A nanobody against a deazaflavin-dependent oxidoreductase

The target was a nitroreductase family deazaflavin-dependent oxidoreductase from the Terrabacteria group.

Target sequence, possibly a single domain: MAQIPDDLAAANRKLIGEFRAAGRSLPGRPLLLLTTTGARTGTARTTPMMYVRLDDRLLVIASAAGSPRHPDWYHNLVANPDVTVEVDGEEYRATARPADDRDALFARIEERYPFFTDHQAGVDRRIPVVELIRA

Starting nanobody, numbered sequentially along the chain: QVQLVESGGGLVQAGGSLRLSCAASGFTLSSGITHWYRQAPGKEREWVAAIYSSGGDTHYADSVKGRFTISRDNAKNTVYLQMNSLKPEDTAVYYCNVLKIGPSGELVEYWGQGTQVTVSS

Here is the predicted structure of the unmutated complex.
Amino acid sequence: MAQIPDDLAAANRKLIGEFRAAGRSLPGRPLLLLTTTGARTGTARTTPMMYVRLDDRLLVIASAAGSPRHPDWYHNLVANPDVTVEVDGEEYRATARPADDRDALFARIEERYPFFTDHQAGVDRRIPVVELIRA
Amino acid sequence: QVQLVESGGGLVQAGGSLRLSCAASGFTLSSGITHWYRQAPGKEREWVAAIYSSGGDTHYADSVKGRFTISRDNAKNTVYLQMNSLKPEDTAVYYCNVLKIGPSGELVEYWGQGTQVTVSS
Repeated sequence: MAQIPDDLAAANRKLIGEFRAAGRSLPGRPLLLLTTTGARTGTARTTPMMYVRLDDRLLVIASAAGSPRHPDWYHNLVANPDVTVEVDGEEYRATARPADDRDALFARIEERYPFFTDHQAGVDRRIPVVELIRA
Repeated sequence: QVQLVESGGGLVQAGGSLRLSCAASGFTLSSGITHWYRQAPGKEREWVAAIYSSGGDTHYADSVKGRFTISRDNAKNTVYLQMNSLKPEDTAVYYCNVLKIGPSGELVEYWGQGTQVTVSS
């Protein structure tokens, strides 16, 4: 597939809408919405993403399915770590912090979701783990 | 290219069993989270079950817990829903759904077309 079609963007808007209409929680889905500030544009960017909770830490993984570059939302939060999180029926401001203990966290994440091992094996970059800390 | 095809639906008497299948092509099911949803006439779509990437991490709605079992066969790239002790209120179109991380770092969602289950009293 050379390009992601407009239908994918429409599908993401639909998922965001369903999540919000359901009160910011969808059963059986480890899903949050992360709103970052675009590093180049300065405009808000909302991304539906998978999360993992370990020891009460809320984590998101910048694997981008093993793409060779970090995803845009990672670049955005590095440029501006003030983000908005929508998860578990709540919406709140948070600080996004790439984890210093990334290797220990990533090993535990791989145990639960083995596909992250494949993602990491396919790239030279060290896939970041980002902690979302309630402001 | 990416397809999810459900099968195994039909008419069954209350107390009976059915096994639904969701066969995937164009991607590997273990690379994401597979869900079963259902939609009864005049009702909103409801979540039924999920199987996470590891295959041993399964989750169920309270209404089906203990009666339905979700499982995956990686060799056949297929997820199953074993439905036992069926009740008339289980009558619905059952949909397979896959949630996975996309190459741009956003979640990507795929839906099947659904398979009809009718439980007669």

All structures and binding outcomes described here were predicted by computer, not measured.

1. The mutation A50L, in CDR2, ranked far lower than the starting design, which remained the template, the best design so far and the parent of the next variant. The binder's Ala50 had only grazed target Gly28, and with leucine the complex could not be modelled with confidence. There was probably too little room against this target loop for a larger, branched side chain.

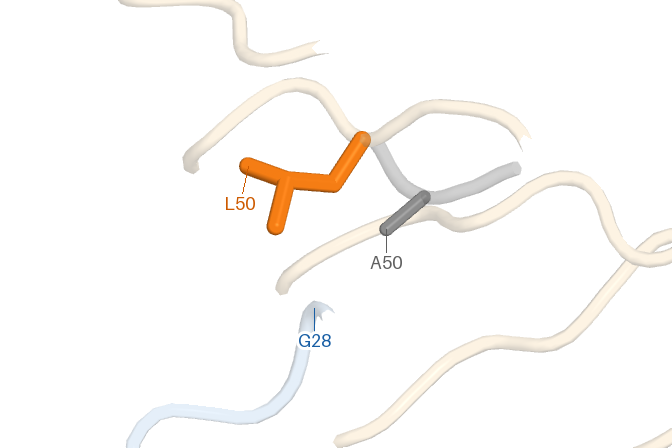
A50L beside target Gly28, with the old side chain in gray, the new one in orange and the target in blue. Here and below, any dashes link polar atoms that lie close in one sampled model; only those that persist from model to model count as bonds in the text.

2. L107P, in CDR3, was disfavored by the calculation. The binder's Leu107 had rested against target Leu31, Pro48, Met49 and Met50, with a main-chain hydrogen bond to Pro48. Proline reached target Leu15 but gave up the methionines and that bond, and other contacts shifted. Proline has no amide hydrogen to donate, so the lost pairing with the target strand plausibly contributed.

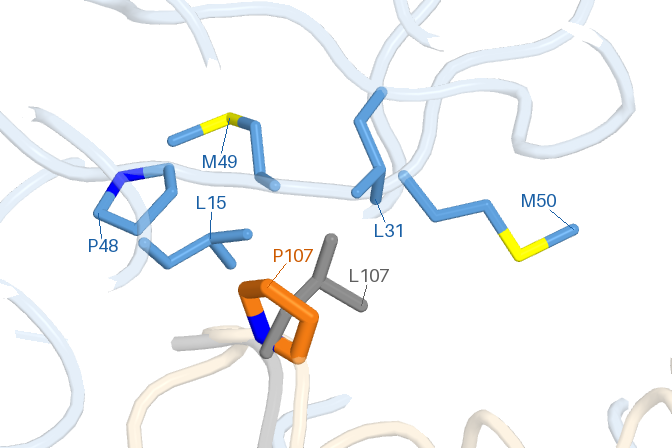
L107P with target Leu15, Leu31, Pro48, Met49 and Met50.

3. With G32V, in CDR1, the design ranked far below the template. The binder's Gly32 had made glancing contact with target Phe115, and the valine variant yielded no reliable binding geometry. Glycine fits tight spaces and backbone angles that valine cannot, so the mutation may have distorted the loop.

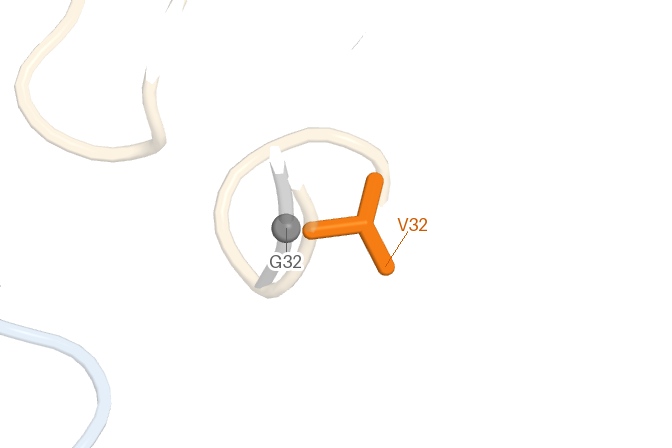
Close-up of the binder mutation G32V.

4. G55P, in CDR2, ranked higher and became the template. Neither glycine nor proline made lasting contact with the target, so the contacts did not explain the gain. Proline restricts the backbone, and it may have steadied the loop that presented the binder's Tyr52 and Ser53 to the target.

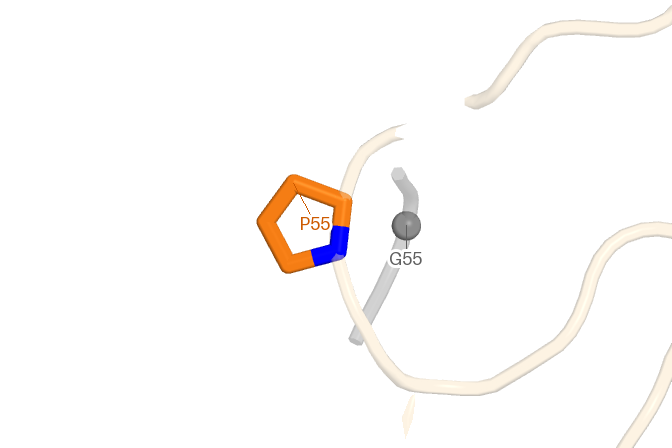
Close-up of the binder mutation G55P.

5. The CDR3 mutation E109D was favored by the calculation and was carried forward with G55P. The binder's Glu109 had formed a salt bridge with target Arg29 while lying near the like charge of target Glu18. Aspartate, one methylene shorter, kept the bridge without that close approach. The binder's Asn97 also gained a hydrogen bond to Arg29, although its Arg45 came near the positive charge of target Lys14. Less repulsion between the acids and fuller engagement of Arg29 probably outweighed that cost.

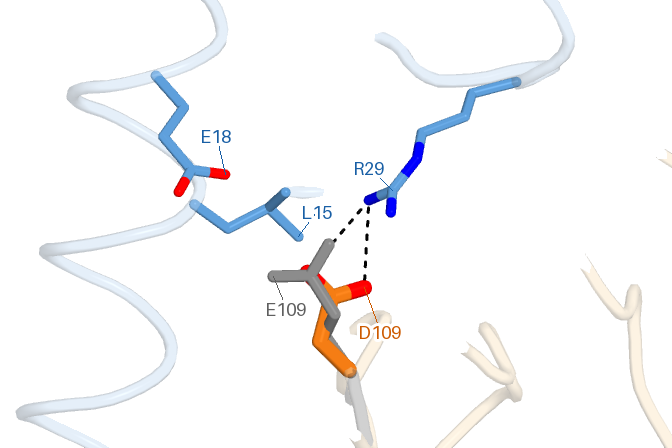
E109D with target Leu15, Glu18 and Arg29.

6. T34S, in CDR1, left the ranking essentially unchanged and was not retained. Neither side chain engaged the target steadily. Elsewhere the binder's Glu106 gained packing against target Pro48, to no evident benefit, and the threonine methyl group appeared dispensable.

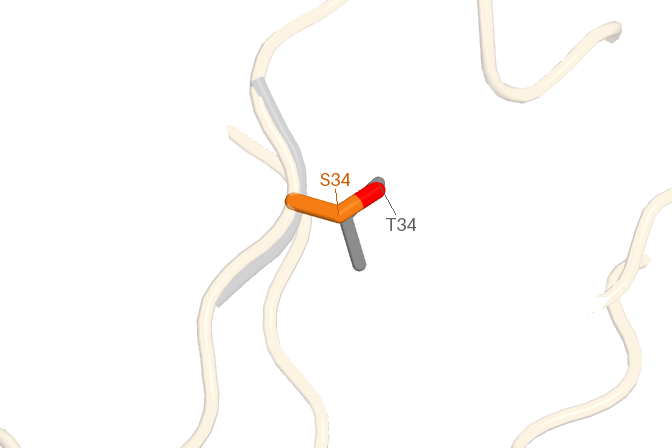
Close-up of the binder mutation T34S.

7. The CDR3 variant G102D ranked about level with the template and was set aside. The binder's Gly102 had brushed target Ala64 and Ala65, and aspartate added only an equally faint contact with target Leu8. The carboxylate found no bonding partner, consistent with a group that was tolerated but contributed little.

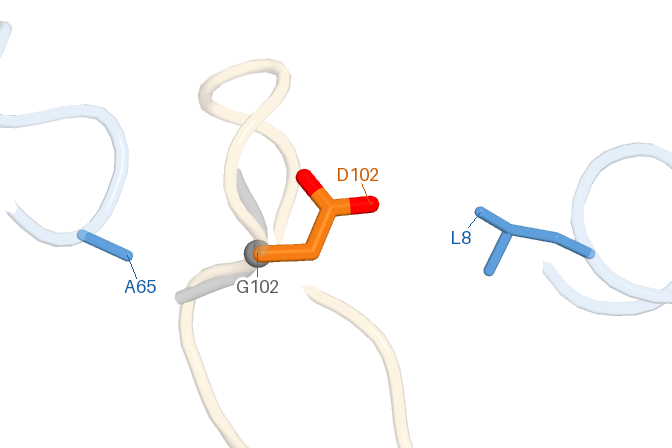
G102D with target Leu8 and Ala65.

8. G105D, in CDR3, ranked higher and joined G55P and E109D in the template. The binder's Gly105 had offered only a backbone hydrogen bond to target Trp73. Aspartate packed against target Ala62, Ala64 and Trp73, and formed hydrogen bonds with the backbone of Ser63 and Ala64 and the side chains of Ser63 and Trp73. Backbone amides, a hydroxyl and an indole NH can together satisfy a carboxylate without any positive residue, which probably explained the gain. Among other shifts, the binder's Ile101 gained packing with target Ala65 and Phe115, and its Ser54 with target Pro114.

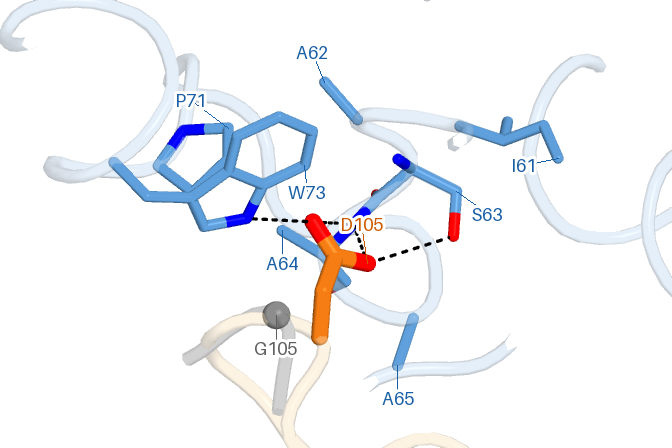
G105D with target residues including Ala62, Ser63, Ala64 and Trp73.

9. L107Y, in CDR3, was strongly disfavored. Tyrosine kept the leucine's contacts with target Leu31, Met49 and Met50 and its main-chain bond to Pro48, and added packing against target Leu15, Pro30 and Pro48. In CDR2, however, the binder's Ser53 lost target Tyr113, and Ser54 lost its bond to target Arg112 and its contact with Pro114. Fitting a larger, more polar side chain into this hydrophobic site may have shifted the binder at the expense of distant contacts.

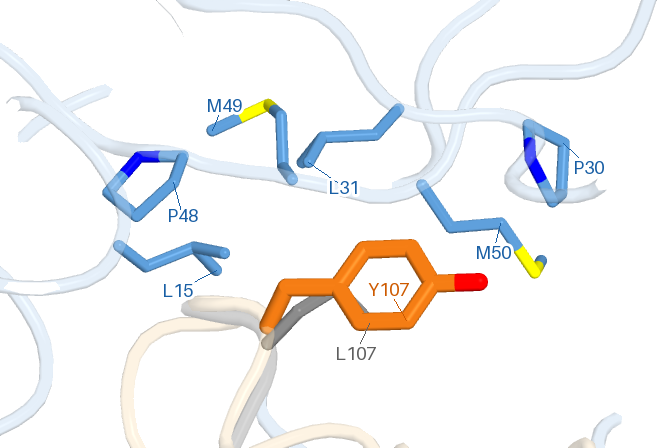
L107Y with target Leu15, Pro30, Leu31, Pro48, Met49 and Met50.

10. With D109T, in CDR3, the design ranked far lower. The salt bridge from the binder's Asp109 to target Arg29 gave way to a marginal contact, and the hydrogen bond from the binder's Asn97 to the same arginine disappeared. Neutral threonine could not complement the guanidinium group. Read alongside E109D, this suggested that shortening the side chain helped only while the negative charge was preserved.

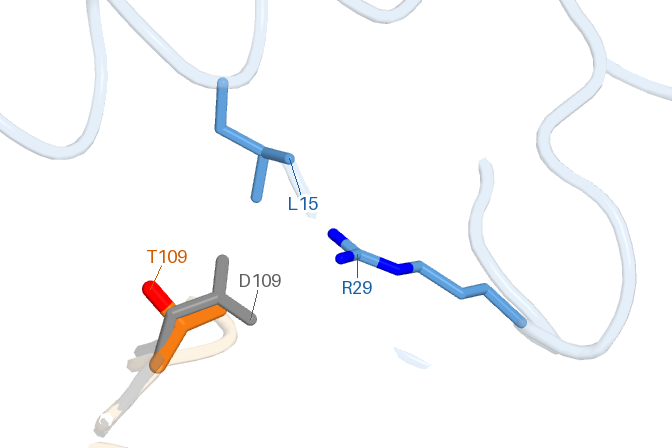
D109T with target Leu15 and Arg29.

11. The CDR2 mutation S54T made no appreciable difference to the ranking, and serine stayed. The binder's Ser54 had lain against target Arg112 and Pro114 and formed a hydrogen bond with the Arg112 backbone, whereas threonine kept only the Pro114 contact. The bond apparently contributed little, as is common when water can replace a polar partner.

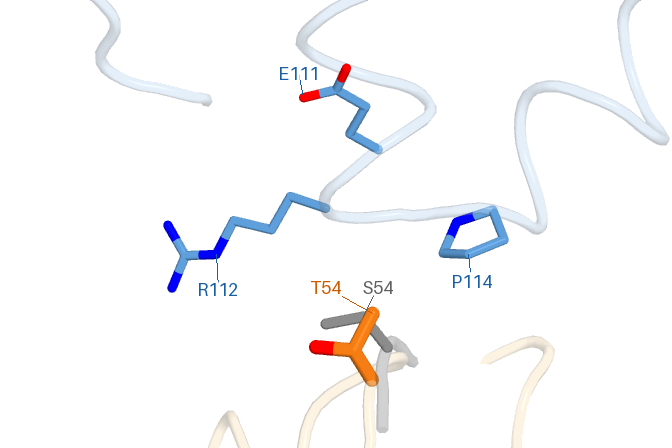
S54T with target Glu111, Arg112 and Pro114.

12. G102L, in CDR3, ranked far below the template. Like glycine, leucine scarcely met target Ala64 and Ala65. The neighboring binder residue Ile101 lost its packing against target Ala65 and Phe116, although some contacts formed elsewhere. Aspartate had been tolerated here on an earlier template, so a strict need for glycine seemed unlikely. A bulky hydrophobic group with little to cover it may instead have disturbed the loop.

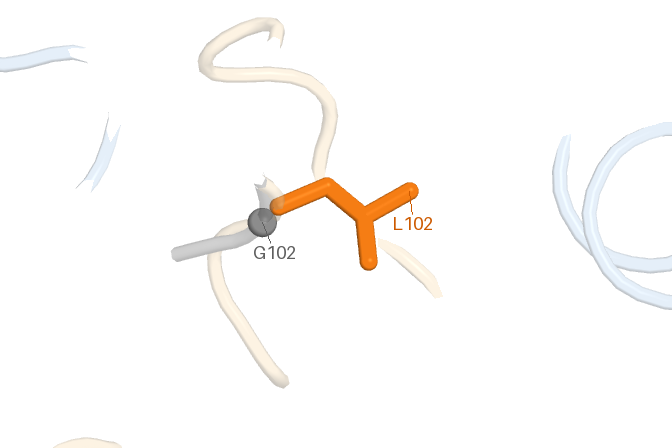
Close-up of the binder mutation G102L.

13. The CDR3 variant D105Y was heavily disfavored by the calculation. It removed the carboxylate that had bonded to target Ser63, Ala64 and Trp73, and no dependable model of the complex emerged. The aromatic ring was probably too large for this polar niche and unable to satisfy its hydrogen-bond donors.

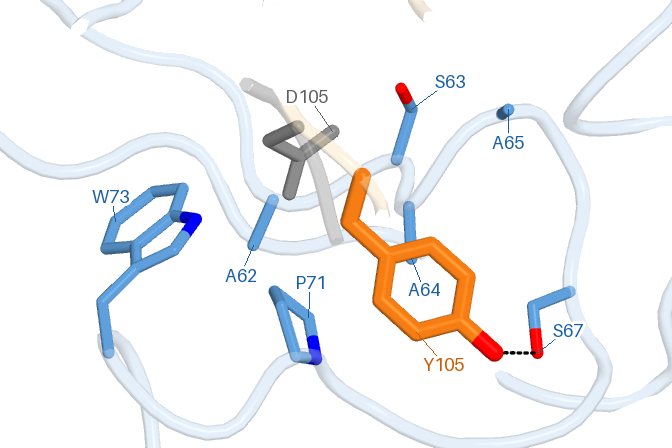
D105Y with target residues including Ala62, Ser63, Ala64 and Trp73.

14. S31P, in CDR1, ranked much lower. Proline turned the serine's slight contact with target Phe115 into real packing. Among other changes, however, the binder's His35, Ser54 and Ile101 lost packing against target Gly28, Pro114 and Ala65, respectively. Unlike proline at binder position 55, the ring here may have imposed a backbone shape that suited the wider interface poorly.

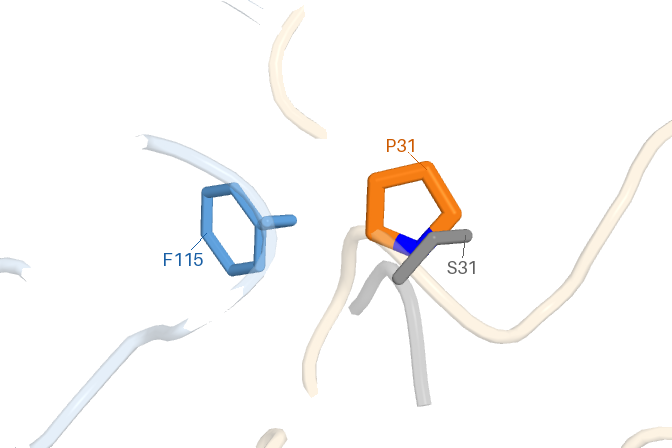
S31P with target Phe115.

15. With N97S, at the base of CDR3, the design ranked lower. Serine formed a hydrogen bond to target Arg29 just as asparagine had, so the local contacts did not account for the result. Farther away, the binder's Ser54 lost its bond to target Arg112 and its packing against Pro114, perhaps reflecting a small shift to accommodate the shorter side chain.

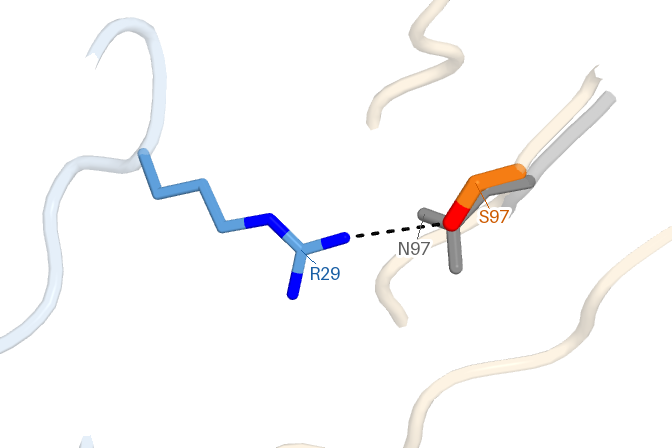
N97S with target Arg29.

16. E106D, in CDR3, was neither favored nor disfavored, and the template kept glutamate. The binder's Glu106 had leaned against target Asn12 and Pro48. Aspartate left Pro48 but stayed against Asn12 and formed a hydrogen bond with it, in what appeared to be an even exchange.

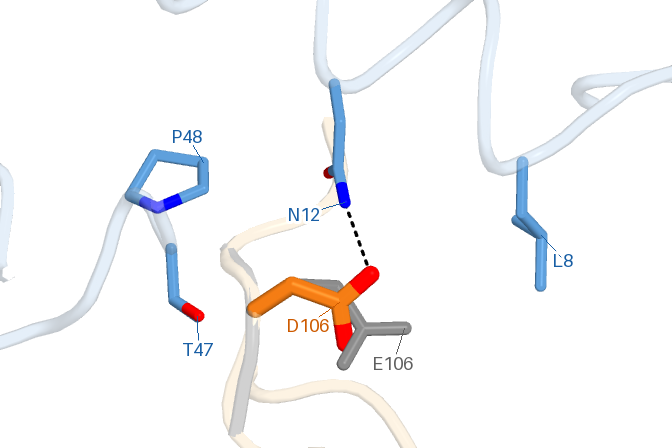
E106D with target Leu8, Asn12, Thr47 and Pro48.

17. The CDR3 mutation L107F ranked below the template. Phenylalanine preserved the leucine's contacts with target Leu31, Met49 and Met50 and the backbone bond to Pro48, and also reached target Pro30. No lost contact explained the decline. A flat ring may have fitted less comfortably than a branched aliphatic chain, and the greater penalty for tyrosine suggested a further cost for the hydroxyl.

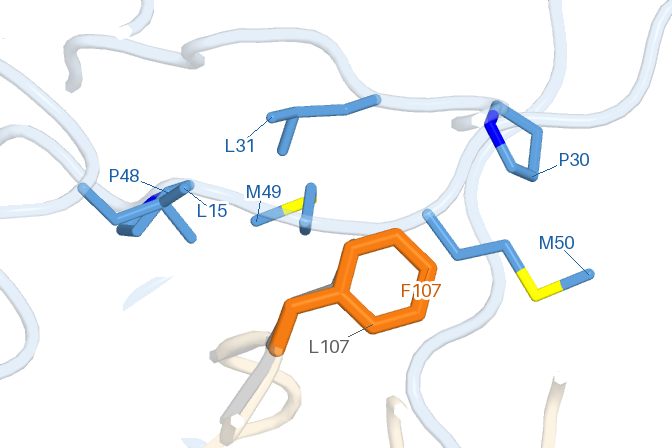
L107F with target Leu15, Pro30, Leu31, Pro48, Met49 and Met50.

18. I101W, in CDR3, was strongly disfavored by the calculation. The binder's Ile101 had sat against target Ala65, Phe115 and Phe116. Tryptophan kept the phenylalanines and reached target Met50 and Tyr113 but lost Ala65, while the binder's Ser54 parted from target Pro114. Despite its aromatic surroundings, the indole was probably too bulky for a space that isoleucine already fitted.

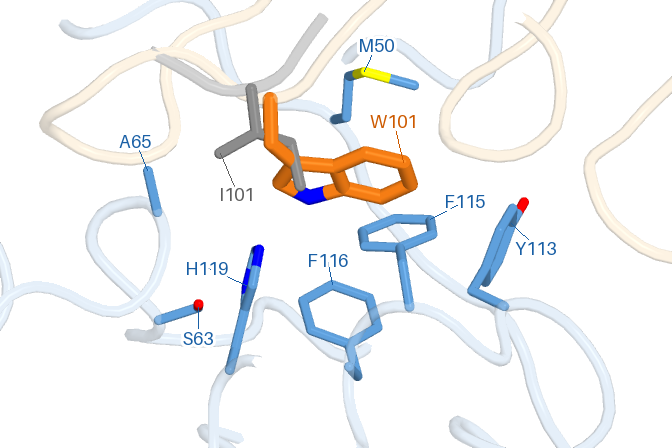
I101W with target residues including Met50, Ala65, Tyr113, Phe115 and Phe116.

The best design overall was variant 8, which combined G55P, G105D and E109D. It ranked far higher than the starting nanobody, and its interface was predicted with confidence.

Final sequence: QVQLVESGGGLVQAGGSLRLSCAASGFTLSSGITHWYRQAPGKEREWVAAIYSSPGDTHYADSVKGRFTISRDNAKNTVYLQMNSLKPEDTAVYYCNVLKIGPSDELVDYWGQGTQVTVSS

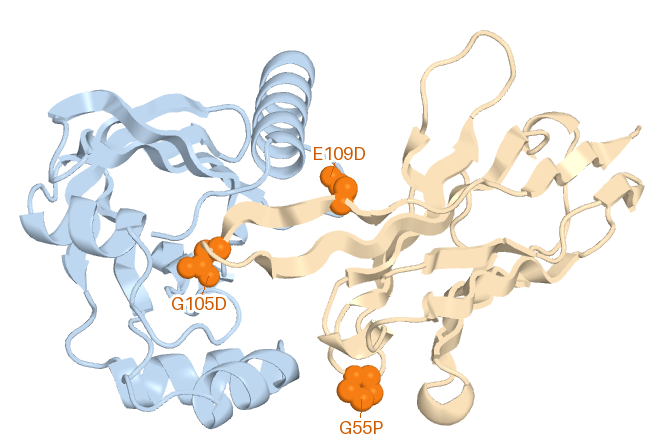
The final complex, with the target in pale blue, the binder in pale orange and the side chains changed by G55P, G105D and E109D as orange spheres.

Against this target, the predictions favored a CDR3 with short acidic side chains at two distinct polar sites. The binder's Asp105 matched the hydrogen-bond donors of target Ser63, Ala64 and Trp73, while Asp109 paired with target Arg29 and stayed clear of Glu18. The binder's Tyr37, Asn97 and Leu99 also surrounded that arginine, with asparagine preferred to serine at position 97.

The hydrophobic sites favored medium-sized aliphatic residues: the binder's Ile101 against target Ala65, Phe115 and Phe116, and Leu107 against target Leu31, Met49 and Met50, with its backbone free to bond to Pro48. The binder's Ile33, His35, Trp47, Tyr52 and Ser53 covered the target surfaces around Gly28 and Tyr113, although their preferences went untested. Proline was favored at binder position 55 without any steady contact.

The calculation argued against aromatic rings at binder positions 101, 105 and 107, proline at 31 and 107, larger hydrophobic residues at 32, 50 and 102, and loss of the charge at 109. Predicted binding benefited from well-matched polar groups, whereas the extra contacts made by bulky hydrophobic side chains brought no gain.